# Fitting a nanobody to a RelE/ParE toxin

A helical surface that mixes greasy and charged side chains poses a chemical problem: a binder must cover the former without stripping water from the latter and leaving them unpaired. Here that surface belonged to a type II toxin-antitoxin system RelE/ParE family toxin from an unclassified Rhizobium, and the binder was a nanobody.

Target sequence: MAELVFTNRAKRDLRRMWQTIARHNNTAADGLYQRMMAKLQRASAYPFIGPARPEIAERARVIVEGNYIAIYEPTNTGILVVGIVDGRRDPETW

Starting nanobody: QVQLVESGGGLVQAEGSLRLSCLVSGDISNAFSAGWYRQAPGKQREFVARIFDEDPTVYADSVRGRFTISKDNSKKTLYLQMGSLQPEDTAVYYCRLVGSGSYWGQGTQVTVSS

Predicted complex (target, then binder):
């Protein structure tokens, strides 16, 4: 089966994304989380679905949901999510 | 595989109290949020309460001051203590874990009569 795996950084990023939104609007946080996870699950089945971003890292690809960008790499069995960032922030901080 | 089983629902009169339990089994090492949601007949599922280990608990405005979320890590159990219950609190109550995946229980019915 296709695997969706998160690095320790990506897990912390996912928590931060959730908490940032949930402080003010739990329904919006739930919606964003669900849409992001659905896109990542689809990418685990189709690892090249997200556009390549070699300027981030050689094998990096991205999935966008709302203002957030998930950065992942294809693997032999699915994908590895390496970060989730607020796309409104300076790309150098990614 | 994570499984969540709610219990403690039932019929209670207005102004009464009830405690819901959610027994958690499986590997929860990646979970970062535990909470309760509810769905009244004909309405969308709505947030009730959330607990993080290191952050303050969060409650929906409609239940703040009447409900208390808590957990017992040794029993792997999430609780919702509901007080001053009103007919508007009638719903199916669900526990939920969120992390690198999202898991729901099957729900427990709470019915508050006048």
């Amino acid at each position: 089966m296709a695997e969706l795996v998160f690095t320790n950084r990506a897990k912390r990023d996912l928590r931060r994304m959730w908490q940032t939104i949930a402080r003010h609007n739990n329904t919006a946080a739930d919606g964003l989380y669900q849409r992001m996870m659905a896109k990542l699950q689809r990418a685990s089945a189709y690892p090249f679905i997200g556009p390549a971003r070699p300027e981030i890292a050689e094998r990096a690809r991205v999935i966008v949901e709302g203002n957030y960008i998930a950065i992942y790499e294809p693997t032999n069995t699915g994908i590895l999510v390496v970060g989730i960032v607020d796309g409104r922030r300076d790309p150098e901080t990614w | 595989q994570v499984q969540l089983v709610e219990s403690g629902g039932g019929l209670v009169q207005a102004e009464g109290s009830l405690r819901l339990s959610c027994l958690v089994s499986g590997d929860i090492s990646n979970a970062f949020s535990a909470g309760w949601y509810r769905q009244a007949p004909g309405k969308q599922r709505e947030f009730v309460a959330r607990i993080f280990d290191e952050d303050p608990t969060v409650y929906a405005d409609s239940v703040r001051g009447r409900f208390t979320i808590s957990k017992d890590n040794s029993k792997k159990t999430l609780y919702l203590q509901m007080g001053s219950l009103q007919p508007e609190d009638t719903a199916v109550y669900y526990c939920r874990l969120v992390g690198s995946g999202s898991y729901w229980g099957q729900g427990t019915q709470v019915t508050v009569s006048s």

All structures were computer models, and all binding effects were predicted from them rather than measured. Numbering is sequential along each chain and follows no antibody scheme. Each variant was built on the parent sequence, the best design up to that point. Residues are the binder's unless assigned to the target.

## The binding loops

Arg50 to Asn, in CDR2, was predicted to weaken binding. It removed a positive charge, but neither the starting design nor the variant could be placed reliably on the target, so contacts offered no explanation.

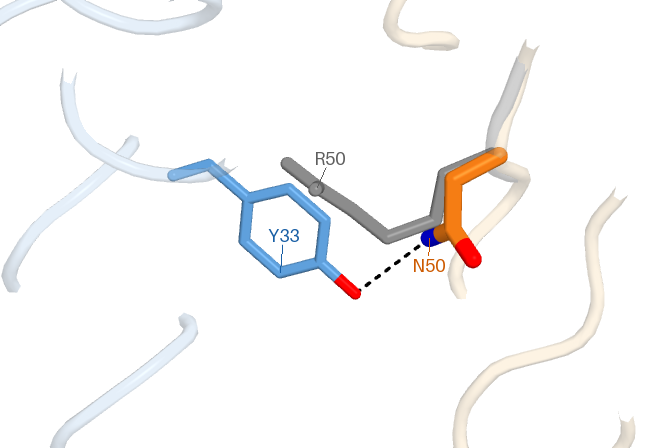
Arg50 to Asn near target Tyr33, with the old binder laid onto the new pose, the old side chain gray, the new one orange and target residues blue. Here and below, any dashes link polar atoms that lie close in one sampled model; the discussion ignores those that don't recur across predictions.

In the Gly99 to Glu variant, the modelled interaction was weakened. CDR3 gained an acid and lost a flexible residue, and the binding mode stayed uncertain.

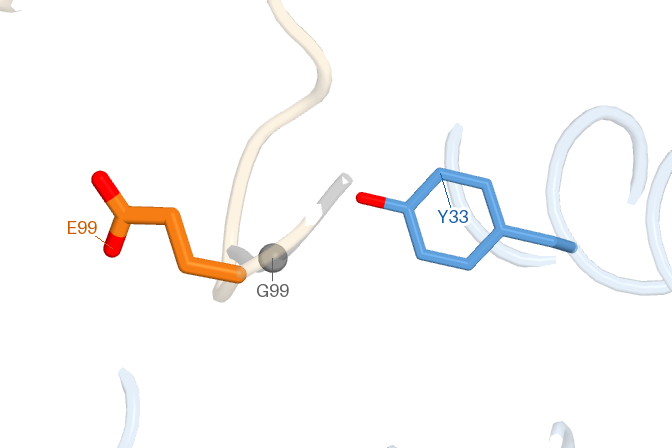
Gly99 to Glu near target Tyr33.

By the model's reckoning, Ser100 to Gly gave a weaker binder than the parent. Removing this CDR3 side chain produced no dependable placement.

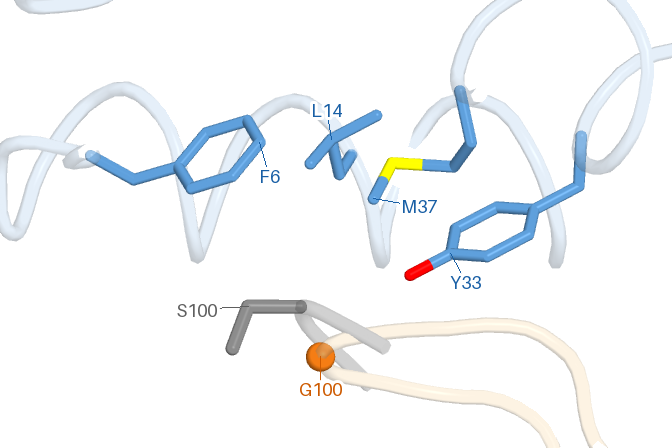
Ser100 to Gly near target Phe6, Leu14, Tyr33 and Met37.

The predicted consequence of Phe32 to Leu, in CDR1, was weakened binding. An aromatic ring became a smaller aliphatic group, again with no trustworthy contacts to compare.

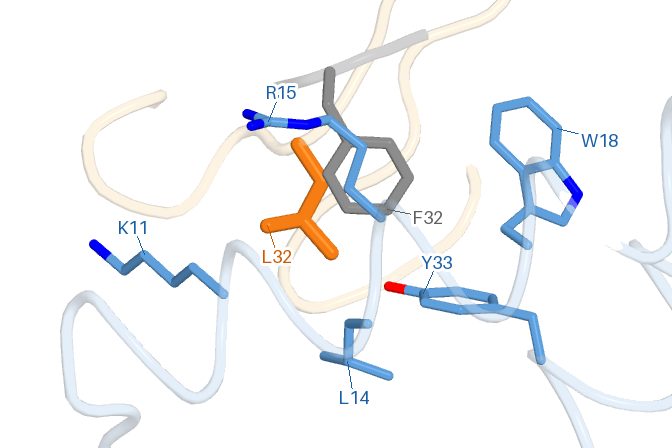
Phe32 to Leu near target Leu14, Arg15 and Trp18.

Given Arg50 to Lys, Val98 to Ala and Ser100 to Glu, the variant was expected to fall short of the parent. Its position too was unresolved, and the starting sequence remained the parent.

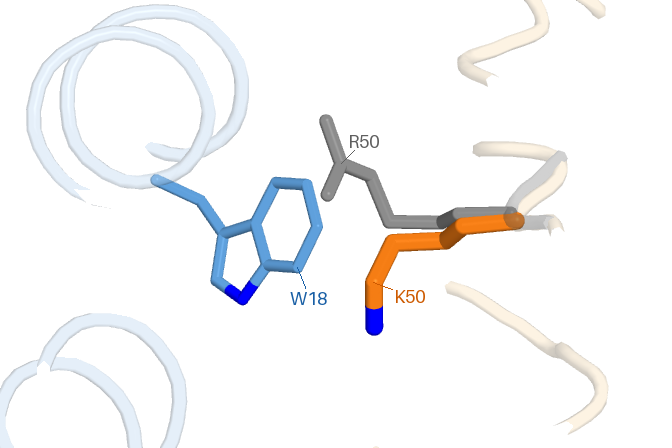
Arg50 to Lys near target Trp18, with the old binder laid onto the new pose.

Arg50 to Trp, Glu54 to Gly and Ser100 to Leu together likely made a far tighter binder. A well-defined complex appeared, with Trp50 resting against target Trp18 and Leu100 against target Phe6 and Lys11. Gly54, in CDR2, made no consistent contact. Burying nonpolar surface at two separate spots plausibly anchored the nanobody, although no replacement could be credited alone. All three were carried forward.

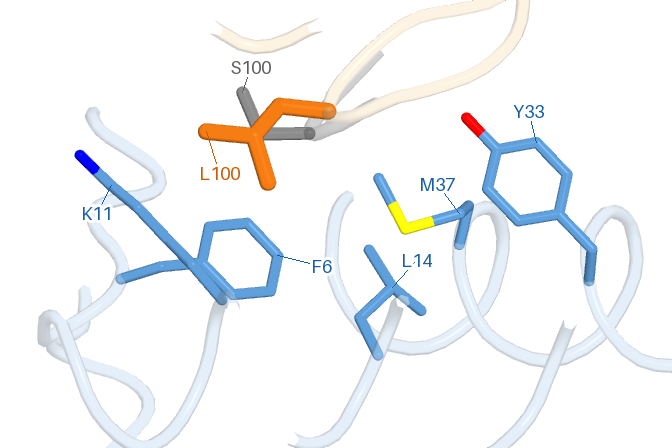
Ser100 to Leu near target Phe6, Lys11, Leu14, Tyr33 and Met37.

## The target's helical face

With Trp50 to Asp and Arg96 to Leu, the binder was predicted to bind far worse. Trp50 had covered target Trp18, and Arg96 in CDR3 had formed a salt bridge with target Asp30. The variant removed both the ring and the charge, and could no longer be placed reliably.

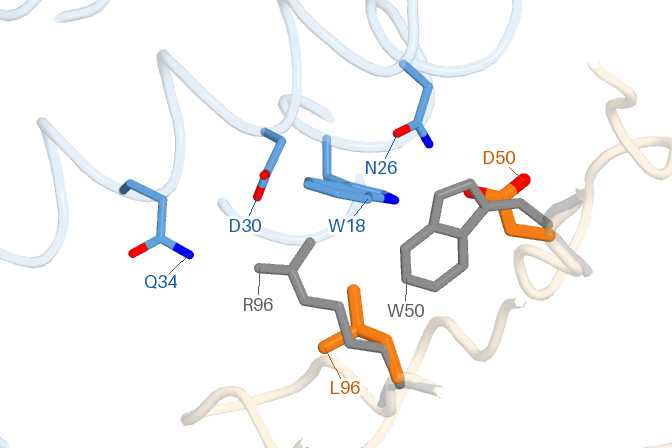
Trp50 to Asp and Arg96 to Leu near target Trp18 and Asp30, with the variant laid onto the earlier pose.

In the Ser102 to Lys variant, the computed interaction was greatly weakened. This CDR3 serine had only grazed target Tyr33 and Gln34, yet the defined binding mode vanished. Such slight contacts did not explain the loss, though a long, charged side chain may have fitted poorly there.

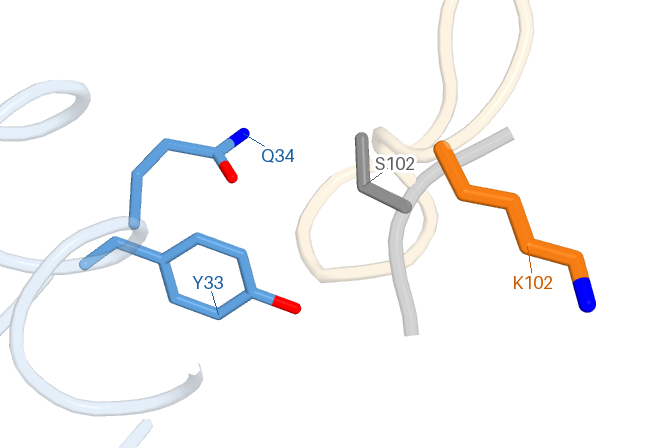
Ser102 to Lys near target Tyr33 and Gln34, with the variant laid onto the earlier pose.

The model rated the combination of Phe32 to Leu, Val58 to Asp and Gly101 to Arg a much weaker binder. In the parent, Phe32 lay against target Leu14, Arg15 and Trp18, Val58 in CDR2 brushed target Ala22 and Arg23, and Gly101 in CDR3 made a backbone hydrogen bond with target Tyr33. The variant had no settled position, leaving the cause open.

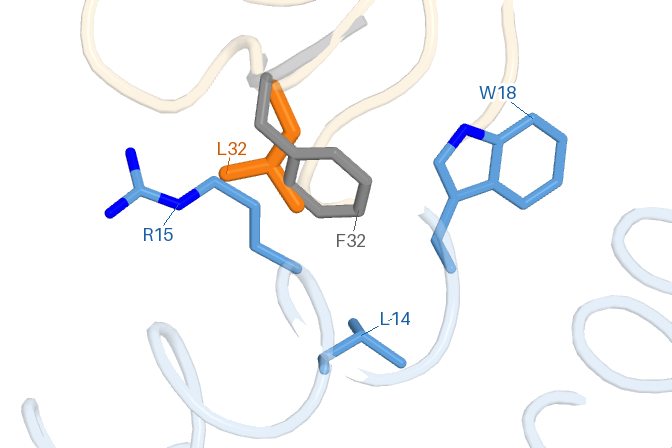
Phe32 to Leu near target Leu14, Arg15 and Trp18, with the variant laid onto the earlier pose.

Pro56 to Ser with Gly101 to Arg had the predicted consequence of strengthened binding. Where Pro56 in CDR2 had made no lasting contact, serine hydrogen-bonded to target Arg23, while Arg101 kept the backbone bond to target Tyr33. Phe52 also settled against target Arg23, and Asp53 gained a salt bridge to target Arg15 and a hydrogen bond to target Gln19. Losing the rigid proline may have let CDR2 seat itself better, though neither replacement was tested alone. Arginine's acceptance here suggested that Leu32 or Asp58 had hurt the previous variant. This design became the parent.

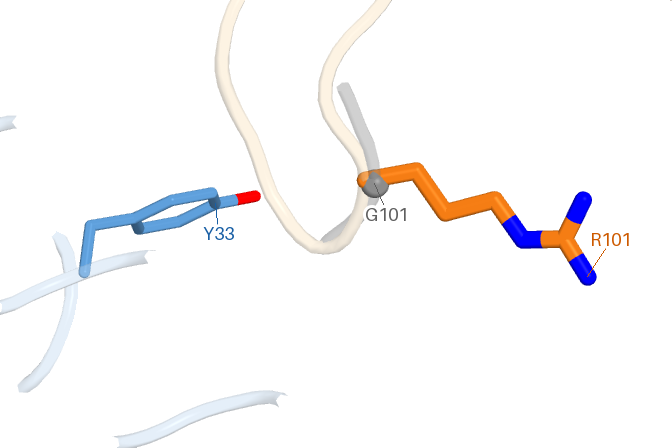
Gly101 to Arg near target Tyr33.

## CDR2 and its neighboring loops

Given Phe52 to Gly and Val58 to Lys, the variant was expected to bind less well than the parent. The Phe52 ring had spanned target Trp18, Gln19, Ala22 and Arg23, whereas glycine made no regular contact. Lys58 only skimmed target Arg23, a like charge. Hydrogen bonds from Asn30 to target Lys11 and from Ser56 to target Arg23 disappeared. New packing of Trp50 on target Ala22 and Asp53 on target Gln19 apparently did not compensate.

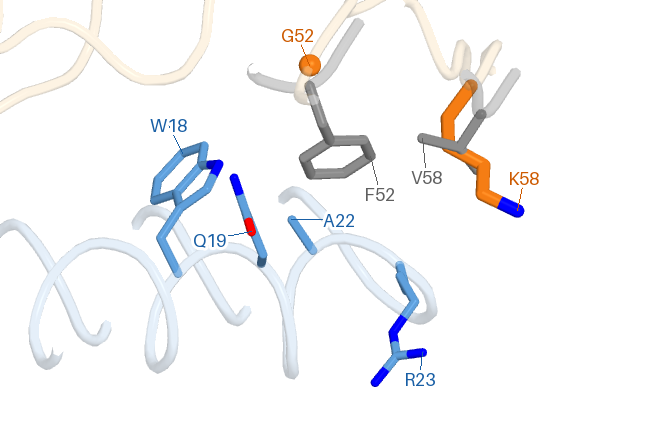
Phe52 to Gly and Val58 to Lys near target Trp18, Gln19, Ala22 and Arg23.

Ala34 to Met, in CDR1, likely made the binder tighter. Neither residue touched the target consistently, and the variant even lost the Asn30 hydrogen bond to target Lys11 and the contact of Phe52 with target Trp18. The contacts therefore did not explain the gain, though methionine may have supported the loops from within the nanobody. Met34 was carried forward.

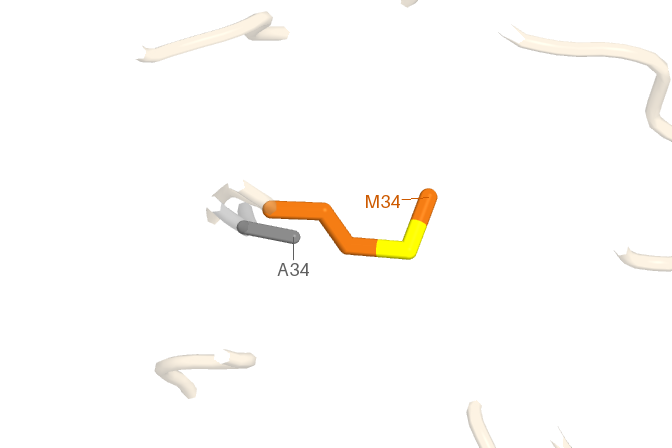
Ala34 to Met, with no target residue close enough to be drawn.

With Leu100 to Ile, the binder was predicted to bind much worse. Both isomers lay against target Phe6 and Lys11, but Trp50 lost a hydrogen bond to target Asn26, while Ser102 gained contact with target Tyr33. Isoleucine branches closer to the backbone and may have shifted the fit, although these modest changes hardly accounted for so large a drop.

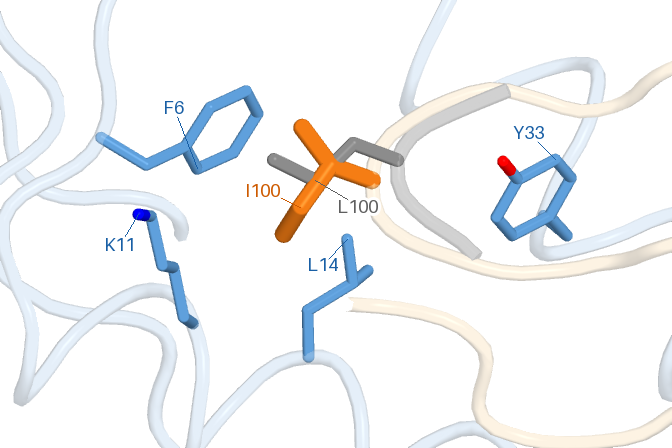
Leu100 to Ile near target Phe6, Lys11, Leu14 and Tyr33.

## Around target Arg15

In the variant with Phe32 to Ala, Asp53 to Pro and Ser56 to Arg, the modelled interaction was greatly weakened. Its placement became unreliable. The replacements removed the ring covering target Leu14, Arg15 and Trp18, took away the acid paired with target Arg15, and put a positive charge where serine had bonded to target Arg23. Any of these could have contributed.

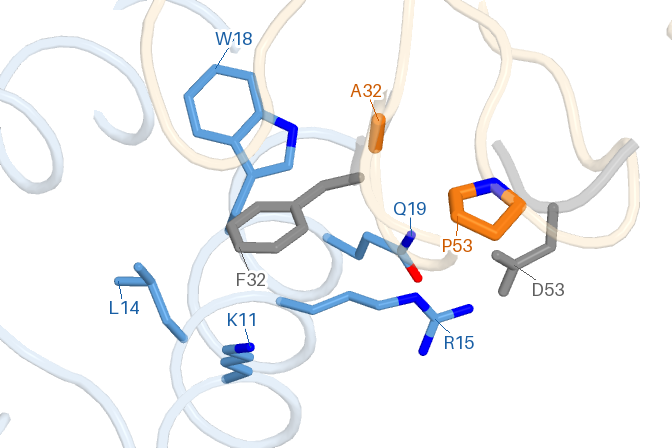
Phe32 to Ala and Asp53 to Pro near target Leu14, Arg15, Trp18 and Gln19, with the variant laid onto the earlier pose.

By the model's reckoning, Phe32 to Met with Arg96 to Ser gave a far weaker binder. No clear binding mode survived. Flexible methionine may have been a poor substitute for a flat ring, and serine could not form the salt bridge to target Asp30.

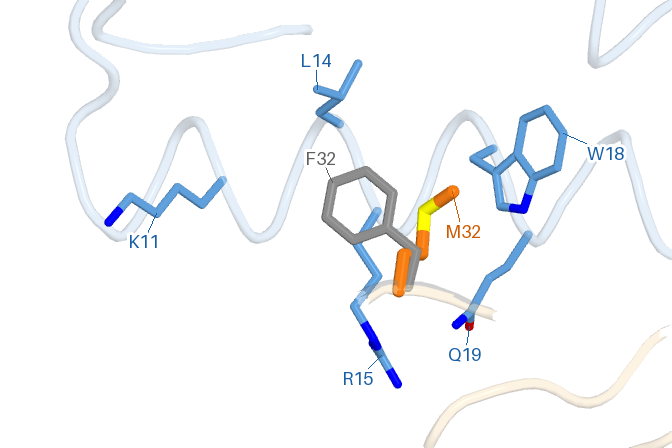
Phe32 to Met near target Leu14, Arg15 and Trp18, with the variant laid onto the earlier pose.

The computed consequence of Asp53 to Glu was weakened binding. Glutamate kept the salt bridge to target Arg15 but no longer nestled against that residue, and the Trp50 hydrogen bond to target Asn26 was lost. With the charge unchanged, the extra methylene group probably spoiled the spacing.

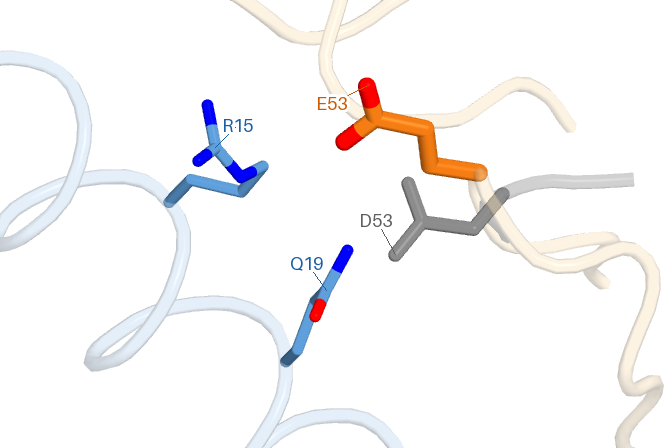
Asp53 to Glu near target Arg15 and Gln19.

## CDR3 and the aromatic contacts

Given Arg101 to Thr, the variant was expected to fall far short of the parent. The backbone hydrogen bond to target Tyr33 gave way to a glancing contact, though Phe52 regained its contact with target Trp18. Glycine and arginine had both supported that bond, so threonine's branching near the backbone was a likelier cause of its loss than the missing charge.

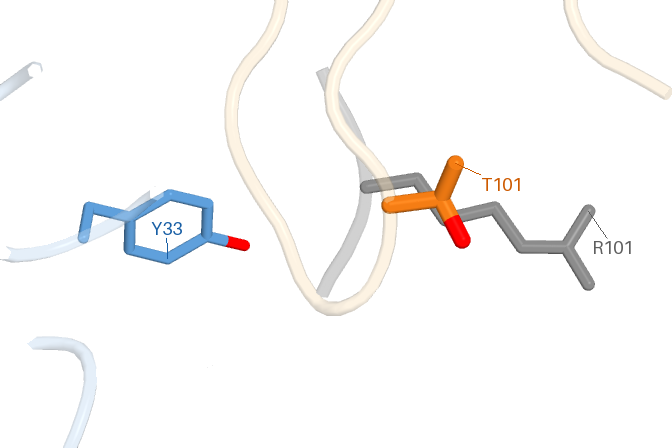
Arg101 to Thr near target Tyr33.

Phe52 to Tyr, Gly99 to Ser and Ser102 to Phe likely made a much looser binder. Phe52 had covered target Gln19, Ala22 and Arg23, Gly99 had bonded through its backbone to target Tyr33, and Ser102 had just reached the same tyrosine. Every replacement added bulk, so crowding may explain why the variant could not be positioned with confidence.

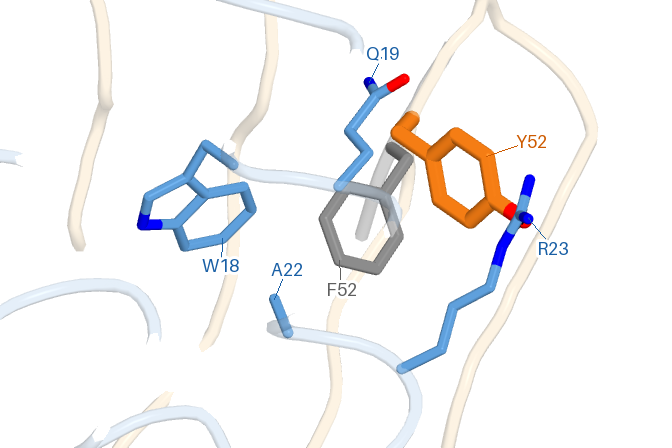
Phe52 to Tyr near target Trp18, Gln19, Ala22 and Arg23.

With Phe32 to Tyr, Gly99 to Ala and Leu100 to Lys, the binder was predicted to bind far worse. The defined complex was lost. Tyrosine added a hydroxyl at the patch around target Leu14, alanine restricted the backbone beside target Tyr33, and lysine brought a like charge toward target Lys11. Their effects could not be separated.

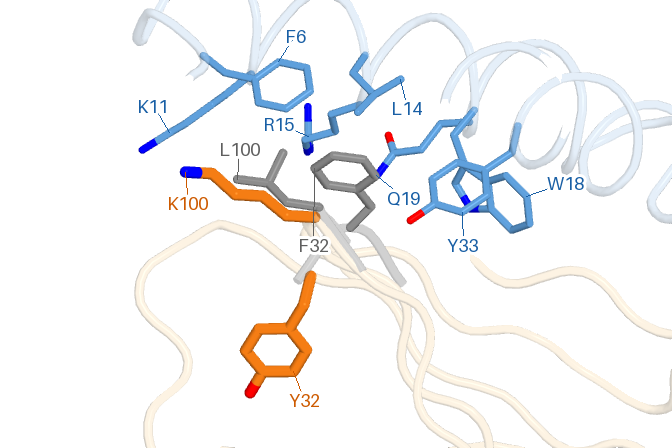
Phe32 to Tyr and Leu100 to Lys near target Phe6, Lys11, Leu14, Arg15 and Trp18, with the variant laid onto the earlier pose.

## What this target wants from a binder

The best design carried Ala34 to Met, Arg50 to Trp, Glu54 to Gly, Pro56 to Ser, Ser100 to Leu and Gly101 to Arg. It had a confidently modelled interface and was predicted to bind far better than the start.

Final nanobody: QVQLVESGGGLVQAEGSLRLSCLVSGDISNAFSMGWYRQAPGKQREFVAWIFDGDSTVYADSVRGRFTISKDNSKKTLYLQMGSLQPEDTAVYYCRLVGLRSYWGQGTQVTVSS

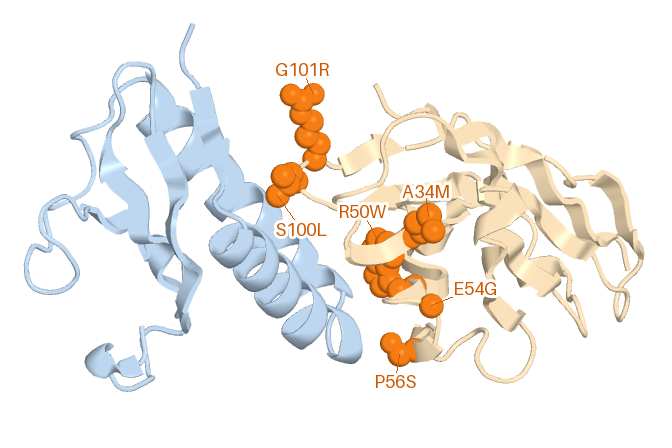
The final complex, with the target pale blue, the binder pale orange and the side chains that differ from the start as orange spheres.

The predictions favored nonpolar cover for target Trp18, supplied by Phe32, Trp50 and Val98, with a hydrogen bond from Ser33. Phe52 and Val58 extended the cover along the helix to target Arg23, and Leu100 reached target Phe6 and Lys11. Methionine was preferred to alanine at position 34, away from the target.

Around this core, the favored design supplied polar partners: Asp53 for target Arg15, Ser56 for target Arg23, Arg96 for target Asp30, and framework Tyr37 together with Trp50 for target Asn26, against which framework Phe47 also rested. Backbone hydrogen bonds tied Phe32 to target Gln19, and Gly99 and Arg101 to target Tyr33.

The clearest things to avoid, by these predictions, were isoleucine at 100, threonine at 101, lysine at 102 and the longer acid at 53. Replacing Phe32, Phe52, Arg96 or Gly99 was also disfavored, though in a defined complex these were only ever changed in combination. Side-chain shape appeared to matter here as much as chemical class.